The binder covers a surface made of an exposed strand edge, the helices beside it and several flanking loops. The target is a FAS1-like dehydratase domain-containing protein from Bacillales, and the binder is a 65-residue minibinder.

Target sequence: MAIAEAVLNSYIGLDSERIAGVDAVCEQMIRHWTEVMEDTNPLYSDPQYAKNTKYEGVIAPPMQVQVYTMNPLWPKPERDPNSMESLLKVMAEEGYSTIVATEQNQEYFTPMKPGDQISQIMSVKEISAEKQTARGPGYFVTFAYKFINQNDEVVCQQTFTILVYNSIAAMKEEAK

Starting binder sequence: MSIRIWRRSLDLRSPRAQLLIYLLGLSGFLDPDPDFDPDVVIEALEVDGVPVRVRIRFISRRRPR

Predicted complex (target, then binder):
């Protein structure tokens, strides 16, 4: 059954703590990006070229910003859950336990350079009314992320929309 | 000052892409349904060869039988 709107809305607009990434921006991670994307931009891989640009050195591809702030898979961080984690847990307890990304938008400002420490602040930006989808009833949930460096400069502002849905309800209906 | 808009599709099922998707923080957000293959479509606005704005659409394509 649909989740009470007041419960969902209680998660909206609550900024997380500022969470620093475990690792600094590094050339090894930059290389992983350029390999998977087959990205030949010399700003990412050629120090002599990059030194002679307005960046005065190699920069990280802006699109990889999130890798520098994501939680390690192991060990799990020993901090209180943020609003995203708490919201998704509540939704899963109500049967909305299947998640799929739908859209992400990113706007970039200060570039990332090797040695930079990136942090994030996130909040739940909005939650749709319940939608009936081909895969079952669900909610579109949008998160907002702000990525900042060690000098408090904004690196990226991102929105990230996922569909959180109840696939079991659809499967039970078809099984009848 | 040069301005470029580009669009690129990526198949996220390849073994290489799966490893790097994990390293890029996208784990757990791809379509888990075994009948579908996850792809992305990236649309980027670049200024002087560097992205300044990006839209990523996540697409689930039904796997052929």
């Amino acid at each position: 059954m649909a989740i009470a709107e007041a419960v969902l809305n209680s998660y909206i607009g609550l900024d997380s703590e500022r969470i620093a990434g475990v690792d600094a921006v590094c050339e090894q991670m930059i290389r992983h990006w350029t390999e998977v994307m087959e990205d030949t931009n010399p700003l990412y891989s050629d120090p002599q070229y990059a030194k002679n640009t307005k960046y005065e050195g190699v920069i990280a591809p802006p699109m990889q910003v999130q890798v520098y702030t994501m939680n390690p898979l192991w060990p799990k961080p020993e901090r209180d859950p943020n609003s995203m984690e708490s919201l998704l847990k509540v939704m899963a307890e109500e049967g909305y336990s299947t998640i799929v990304a739908t859209e992400q938008n990113q706007e970039y400002f200060t570039p990332m350079k090797p040695g930079d420490q990136i942090s994030q602040i996130m909040s739940v930006k909005e939650i749709s009314a319940e939608k009936q989808t081909a895969r079952g009833p669900g909610y579109f949930v949008t998160f907002a992320y702000k990525f900042i460096n060690q000098n408090d400069e904004v690196v990226c502002q991102q929105t990230f929309t996922i569909l959180v849905y109840n696939s079991i309800a659809a499967m039970k209906e078809e099984a009848k | 000052m040069s301005i470029r808009i580009w669009r690129r599709s990526l198949d996220l099922r390849s073994p290489r892409a799966q490893l790097l998707i994990y390293l890029l923080g996208l784990s757990g957000f791809l379509d888990p349904d075994p009948d579908f293959d996850p792809d992305v479509v990236i649309e980027a606005l670049e200024v002087d060869g560097v992205p300044v704005r990006v839209r990523i659409r996540f697409i689930s394509r039904r796997r052929p039988r």

At the start, the binder's third strand pairs with the target backbone at T102, Q104, Q106 and Y108. Its helix lies against target H32, E35 and V36, and the following loop reaches target T98 to A101.

All structures and binding effects described here are inferred by computation, not observed in experiments. Each variant is made from and compared with the reference, the best design so far, which is initially the starting binder. Substitutions always refer to binder positions.

## Variant 1: Y22W

Y22W is predicted to be tolerated, with no clear gain. The helix tyrosine only grazes target M70, whereas tryptophan rests against target M29, V67 and M70, and binder L26 gains contact with target F160. The added hydrophobic contact brings no evident advantage, so Y22 stays.

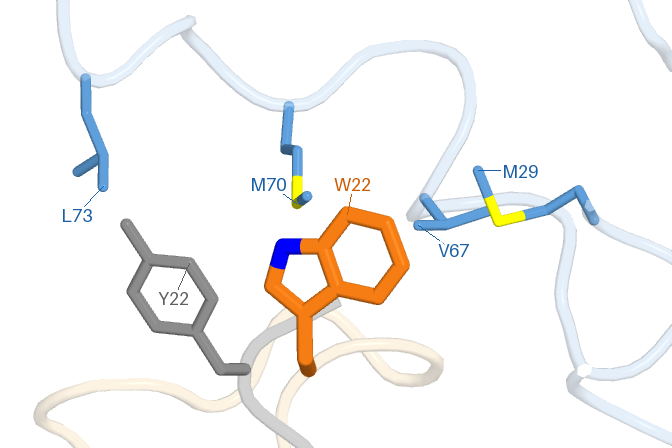
Y22W near target M29, V67, M70 and L73, with the old side chain in gray, the new one in orange and target residues in blue. Throughout, dashed lines are the polar contacts of just the one model drawn; the text counts only contacts that most of the models share.

## Variant 2: V52D

V52D comes out level in the prediction and is not kept. Both residues hydrogen-bond from the third strand to target Y108, backbone to backbone, which probably explains why a charge can replace a hydrophobic side chain here. Next door, binder R53 gains a salt bridge to target E107.

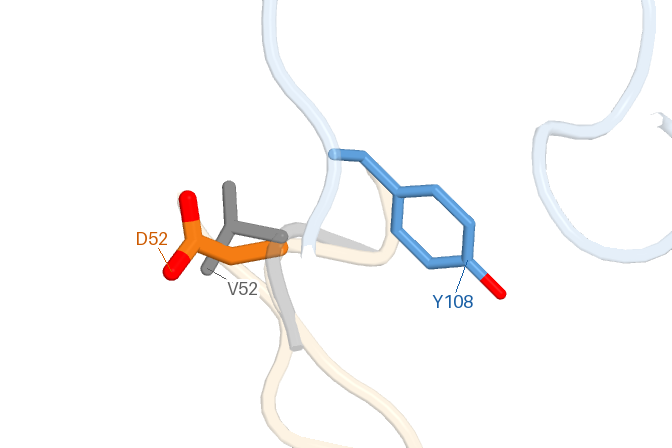
V52D beside target Y108.

## Variant 3: F29S+D31P+D48L

F29S+D31P+D48L is predicted to be severely damaging and is dropped. In the reference, binder F29 sits among target M84, I99, F160 and I162 and shares a backbone hydrogen bond with target A101. Binder D31 contacts target V100 and forms a salt bridge with target R135, while binder D48 hardly reaches target K54.

The variant cannot be placed reliably on the target, so its contacts are unknown. Serine removes hydrophobic bulk and proline restricts the loop backbone, but none of the three substitutions can be singled out as the cause.

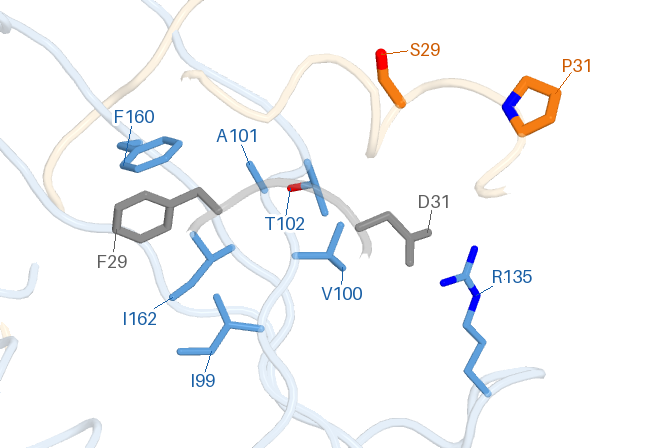
F29S and D31P, with the variant laid onto the reference pose, near target I99, V100, A101, R135, F160 and I162.

## Variant 4: F29Y

F29Y is predicted to be harmless, though no better. Tyrosine preserves the contacts with target M84, I99, F160 and I162 and the backbone bond to target A101, suggesting that the patch has room for a hydroxyl. Binder R53 loses contact with target E107, and the reference stands.

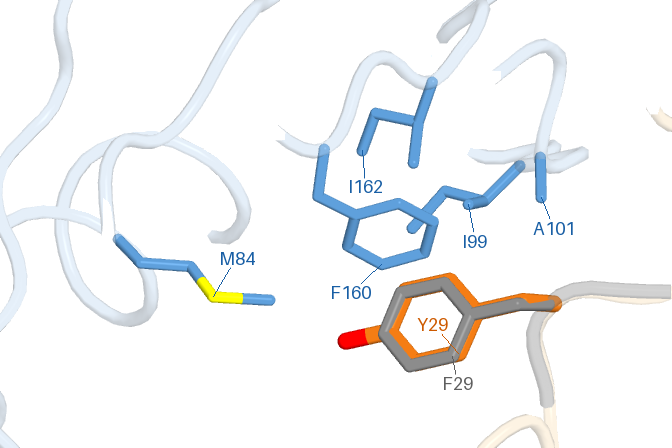
F29Y among target M84, I99, A101, F160 and I162.

## Variant 5: R16S+F29M+D31W

Predicted binding is about the same with R16S+F29M+D31W, which is not carried forward. S16 loses the hydrogen bond to the target E35 backbone, binder M29 retains only target F160, and W31 gives up target V100 and R135 to brush target I99. New contacts from binder W6, L20 and L26 to target M63, M37 and F160, respectively, may compensate. In this combination, position 29 does not need an aromatic ring.

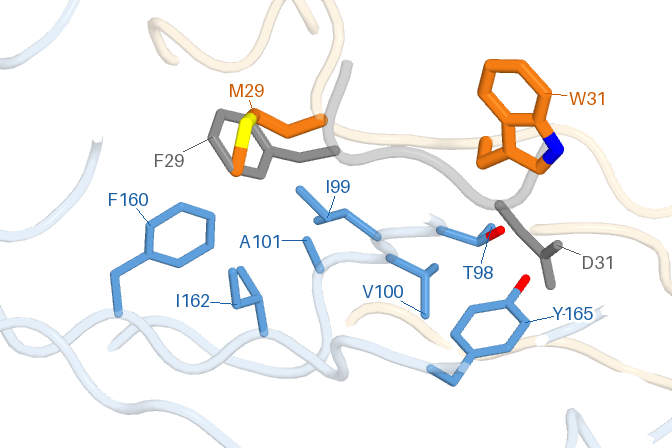
F29M and D31W near target T98 to A101, F160 and I162.

## Variant 6: P51Q+R53L+S60F

P51Q+R53L+S60F is predicted to be tolerated, leaving the reference unchanged. Along the third strand, Q51 keeps contact with target P62 and Y108 and adds a hydrogen bond to target Y44. L53 still lies against target E107, and F60 reaches target V100, while binder P32 loses target T98. The strand seems to accept varied side chains at these positions.

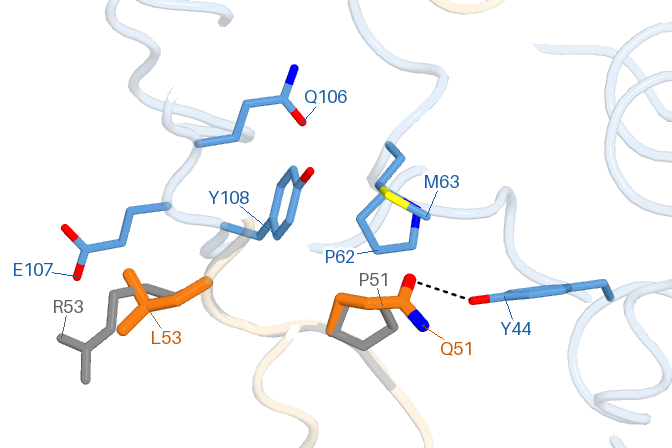
P51Q and R53L near target Y44, P62, E107 and Y108.

## Variant 7: R53N

R53N comes out neither ahead nor behind in the prediction and is set aside. Arginine lies against target E107, whereas the shorter asparagine only skims target Q106 to Y108. Together with the previous variant, this suggests that the side chain at position 53 contributes little.

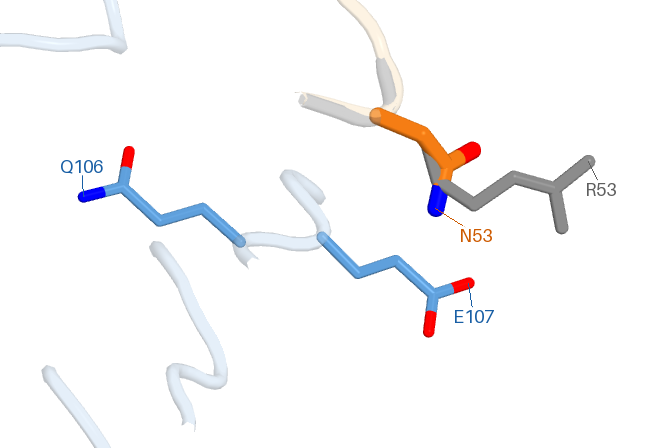
R53N beside target Q106 and E107.

## Variant 8: D31T

D31T is predicted to strengthen binding and becomes the reference. This loop position gives up its contact with target V100 and its salt bridge to target R135. Threonine instead rests on target T98 and hydrogen-bonds to the target I99 backbone through both its own backbone and its side chain. A small polar residue plausibly fits this strand edge better than a charged one.

Other contacts shift too and may contribute. Binder W6, R16 and L20 gain target M63, E38 and W33, respectively, while binder L10 and P32 lose target M37 and T98.

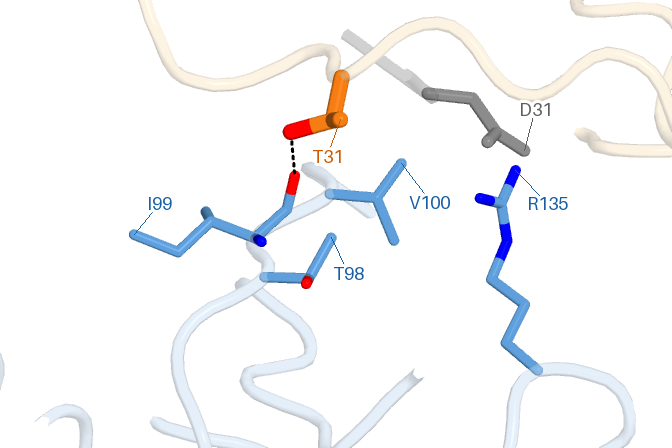
D31T with target T98, I99, V100 and R135.

## Variant 9: R16E+L19R+L30F

With R16E+L19R+L30F, the design is predicted to bind more tightly, and all three substitutions join D31T in the reference. On the helix, E16 loses the arginine's hydrogen bonds to the target E35 and V36 backbone and its salt bridge to target E38. One turn along, R19 keeps the leucine's contact with target V36 and adds a salt bridge to target E35. In the loop, F30 settles against target A101, which leucine scarcely reaches.

Arginine may suit position 19 because its long stem covers a valine while its tip meets a carboxylate, although no variant separates the three substitutions.

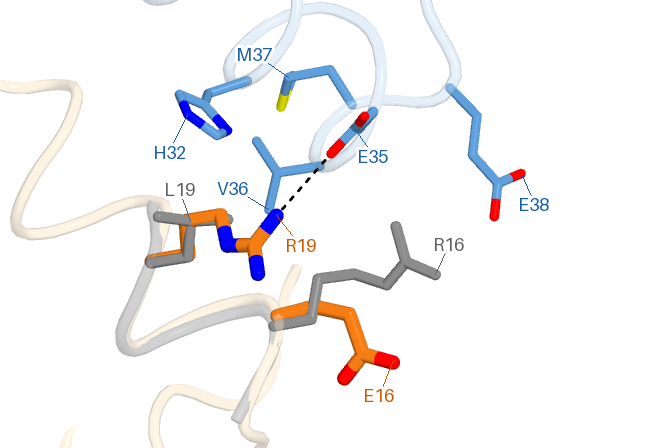
R16E and L19R facing target H32, E35, V36, M37 and E38.

## Variant 10: P38I

P38I is predicted to be advantageous and is carried forward. The proline, in the second strand, has no persistent target contact, and isoleucine only grazes target V100 and R135. Binder L26 loses contact with target Q104, and binder D33 loses a hydrogen bond to target Y165. The contacts do not explain the gain. One possibility is that isoleucine, which favors strands and restores a backbone NH, supports the binder's own fold.

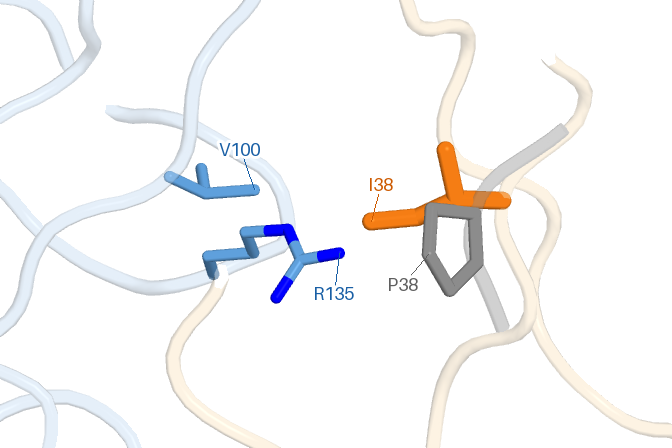
P38I near target V100 and R135.

## Variant 11: R62P

R62P is predicted to be harmless but is not adopted. At the end of the third strand, arginine hydrogen-bonds to the target A134 backbone and forms a salt bridge with target E174. Proline makes no lasting contact, so these polar links near the binder's terminus appear dispensable.

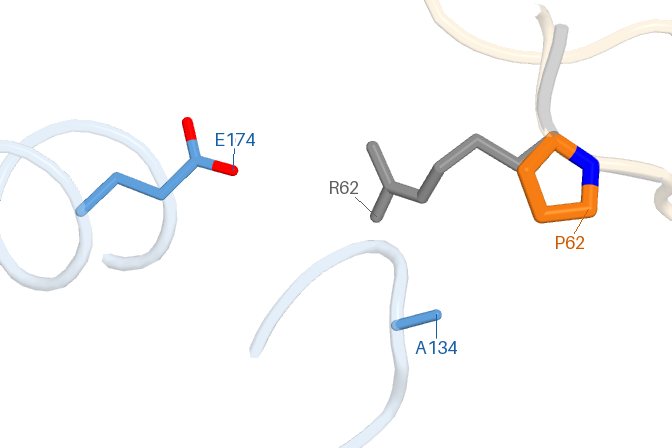
R62P near target A134 and E174.

## Variant 12: R19M+F36R+I42L

R19M+F36R+I42L is predicted to weaken binding, so the reference stands. M19 keeps contact with target V36 but cannot form the salt bridge to target E35. Binder R36 largely loses the phenylalanine's contact with target A134 and R135, and brings a positive charge near that target arginine. L42 meets target M63 as isoleucine does.

Binder R8 also loses its hold on target M37, and binder L20 parts from target W33. The missing salt bridge and aromatic contact are both plausible causes, but neither is isolated.

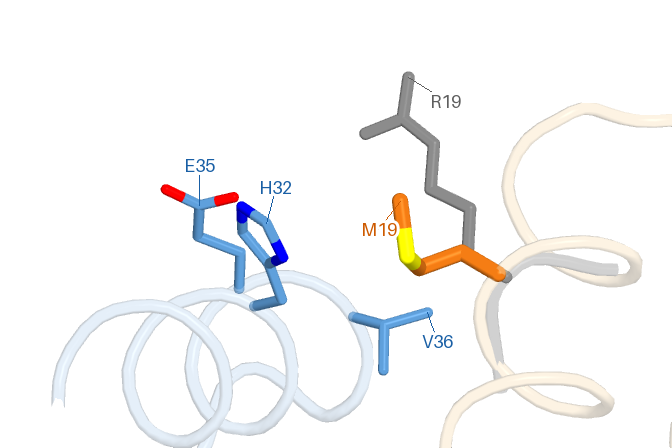
R19M facing target H32, E35 and V36.

## Variant 13: S60G

S60G leaves predicted binding essentially unchanged, and serine stays. In the current reference, this third-strand serine hydrogen-bonds to target R135, while glycine makes only a glancing contact. That bond apparently adds little.

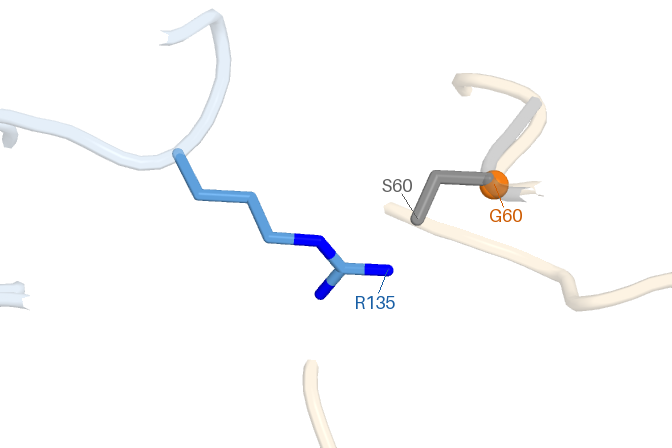
S60G beside target R135.

## Variant 14: G25H

G25H comes out even in the prediction and is not kept. Just after the helix, the glycine's backbone hydrogen bond to target Q66 gives way to histidine contacts with target Q66, V67 and M70. Binder L20, Y22 and L24 lose target M37, M29 and M63, respectively, so losses along the helix may cancel the local gain.

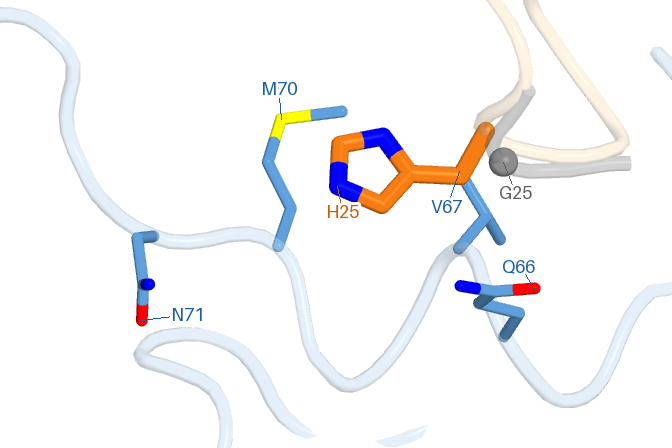
G25H near target Q66, V67, M70 and N71.

## Variant 15: F36Y

F36Y is predicted to be tolerated without displacing the reference. Tyrosine stays against target R135 but loses target A134, as does binder R62. Either ring can lie along an arginine, which may be the more useful contact at this position.

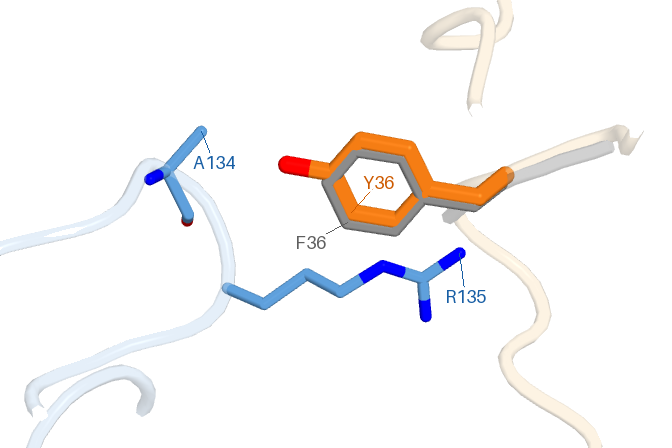
F36Y beside target A134 and R135.

## Variant 16: F29Y

On the current reference, F29Y is again predicted to be neutral and is not retained. Both residues make the backbone bond to target A101 and contact target F160 and I162. Tyrosine also reaches target M84, without evident benefit.

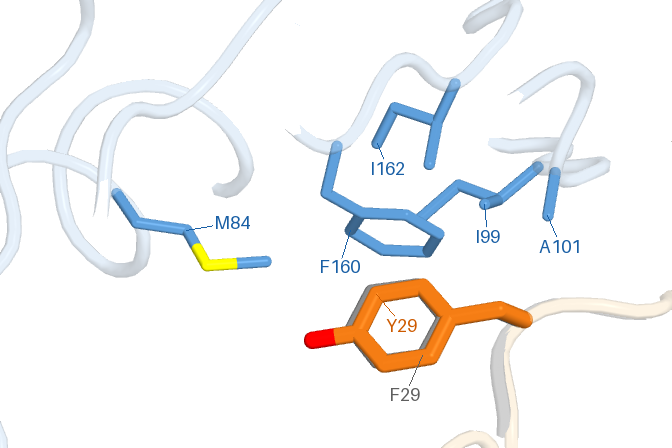
F29Y with target M84, I99, A101, F160 and I162.

## Variant 17: L26N

L26N is predicted to be harmless, with no gain, so leucine stays. Asparagine preserves the loop's contact with target F160 and adds hydrogen bonds to target Q66 and Q104. The backbone of binder L24 also bonds to target Q66, while binder Y22 loses target M29. The new bonds may merely repay the cost of removing water from polar groups.

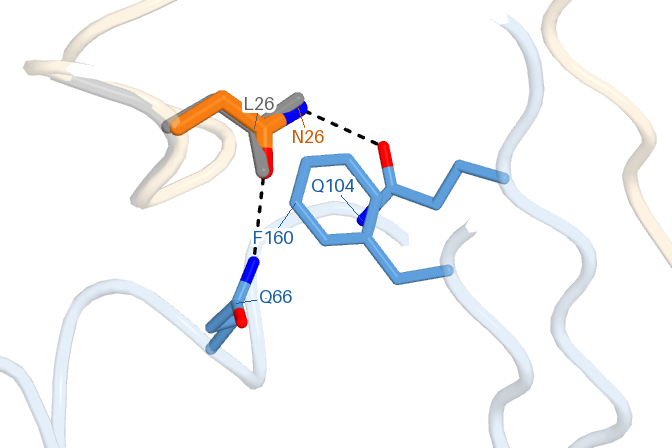
L26N among target Q66, Q104 and F160.

## What the predictions favor

The best design is variant 10, carrying R16E+L19R+L30F+D31T+P38I. It comes out far ahead of the start in the prediction, and its interface is modelled with confidence.

Final binder sequence: MSIRIWRRSLDLRSPEAQRLIYLLGLSGFFTPDPDFDIDVVIEALEVDGVPVRVRIRFISRRRPR

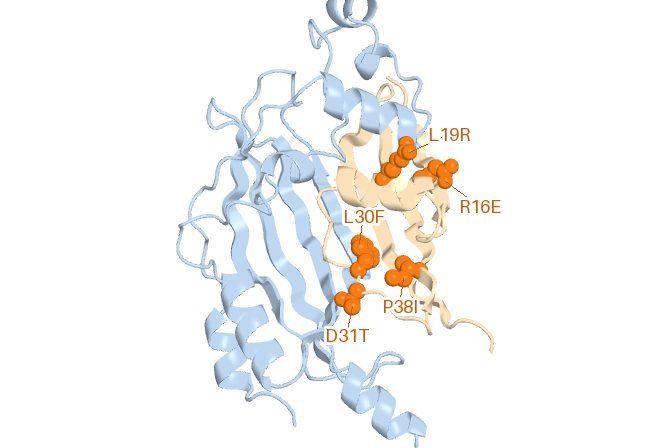
The final complex, with the target in pale blue, the binder in pale orange and side chains that differ from the start as orange spheres.

The predictions favor a binder that pairs with the target's exposed backbone. Binder V52, V54, I56 and F58 bond to target Y108, Q106, Q104 and T102, and binder F29 and T31 continue the pairing at target A101 and I99. Threonine at 31 and strand-forming isoleucine at 38 have the clearest support, since each is predicted to help as a single substitution.

Around this pairing, the favored design places leucines 20, 23 and 24 against target W33, a bulky hydrophobic residue at 29 against target F160, and an aromatic ring at 36 against target R135. Tyrosine also serves at 29 and 36. Binder R19, facing target E35, and binder F30, on target A101, are favored as part of a group with E16.

The combinations to avoid are F29S+D31P+D48L and R19M+F36R+I42L, each of which removes both an aromatic side chain and a salt-bridging one. Binder positions 51 to 53, 60 and 62 accept the substitutions tried, while extra contacts at 22, 25 or 26 bring no predicted gain in binding.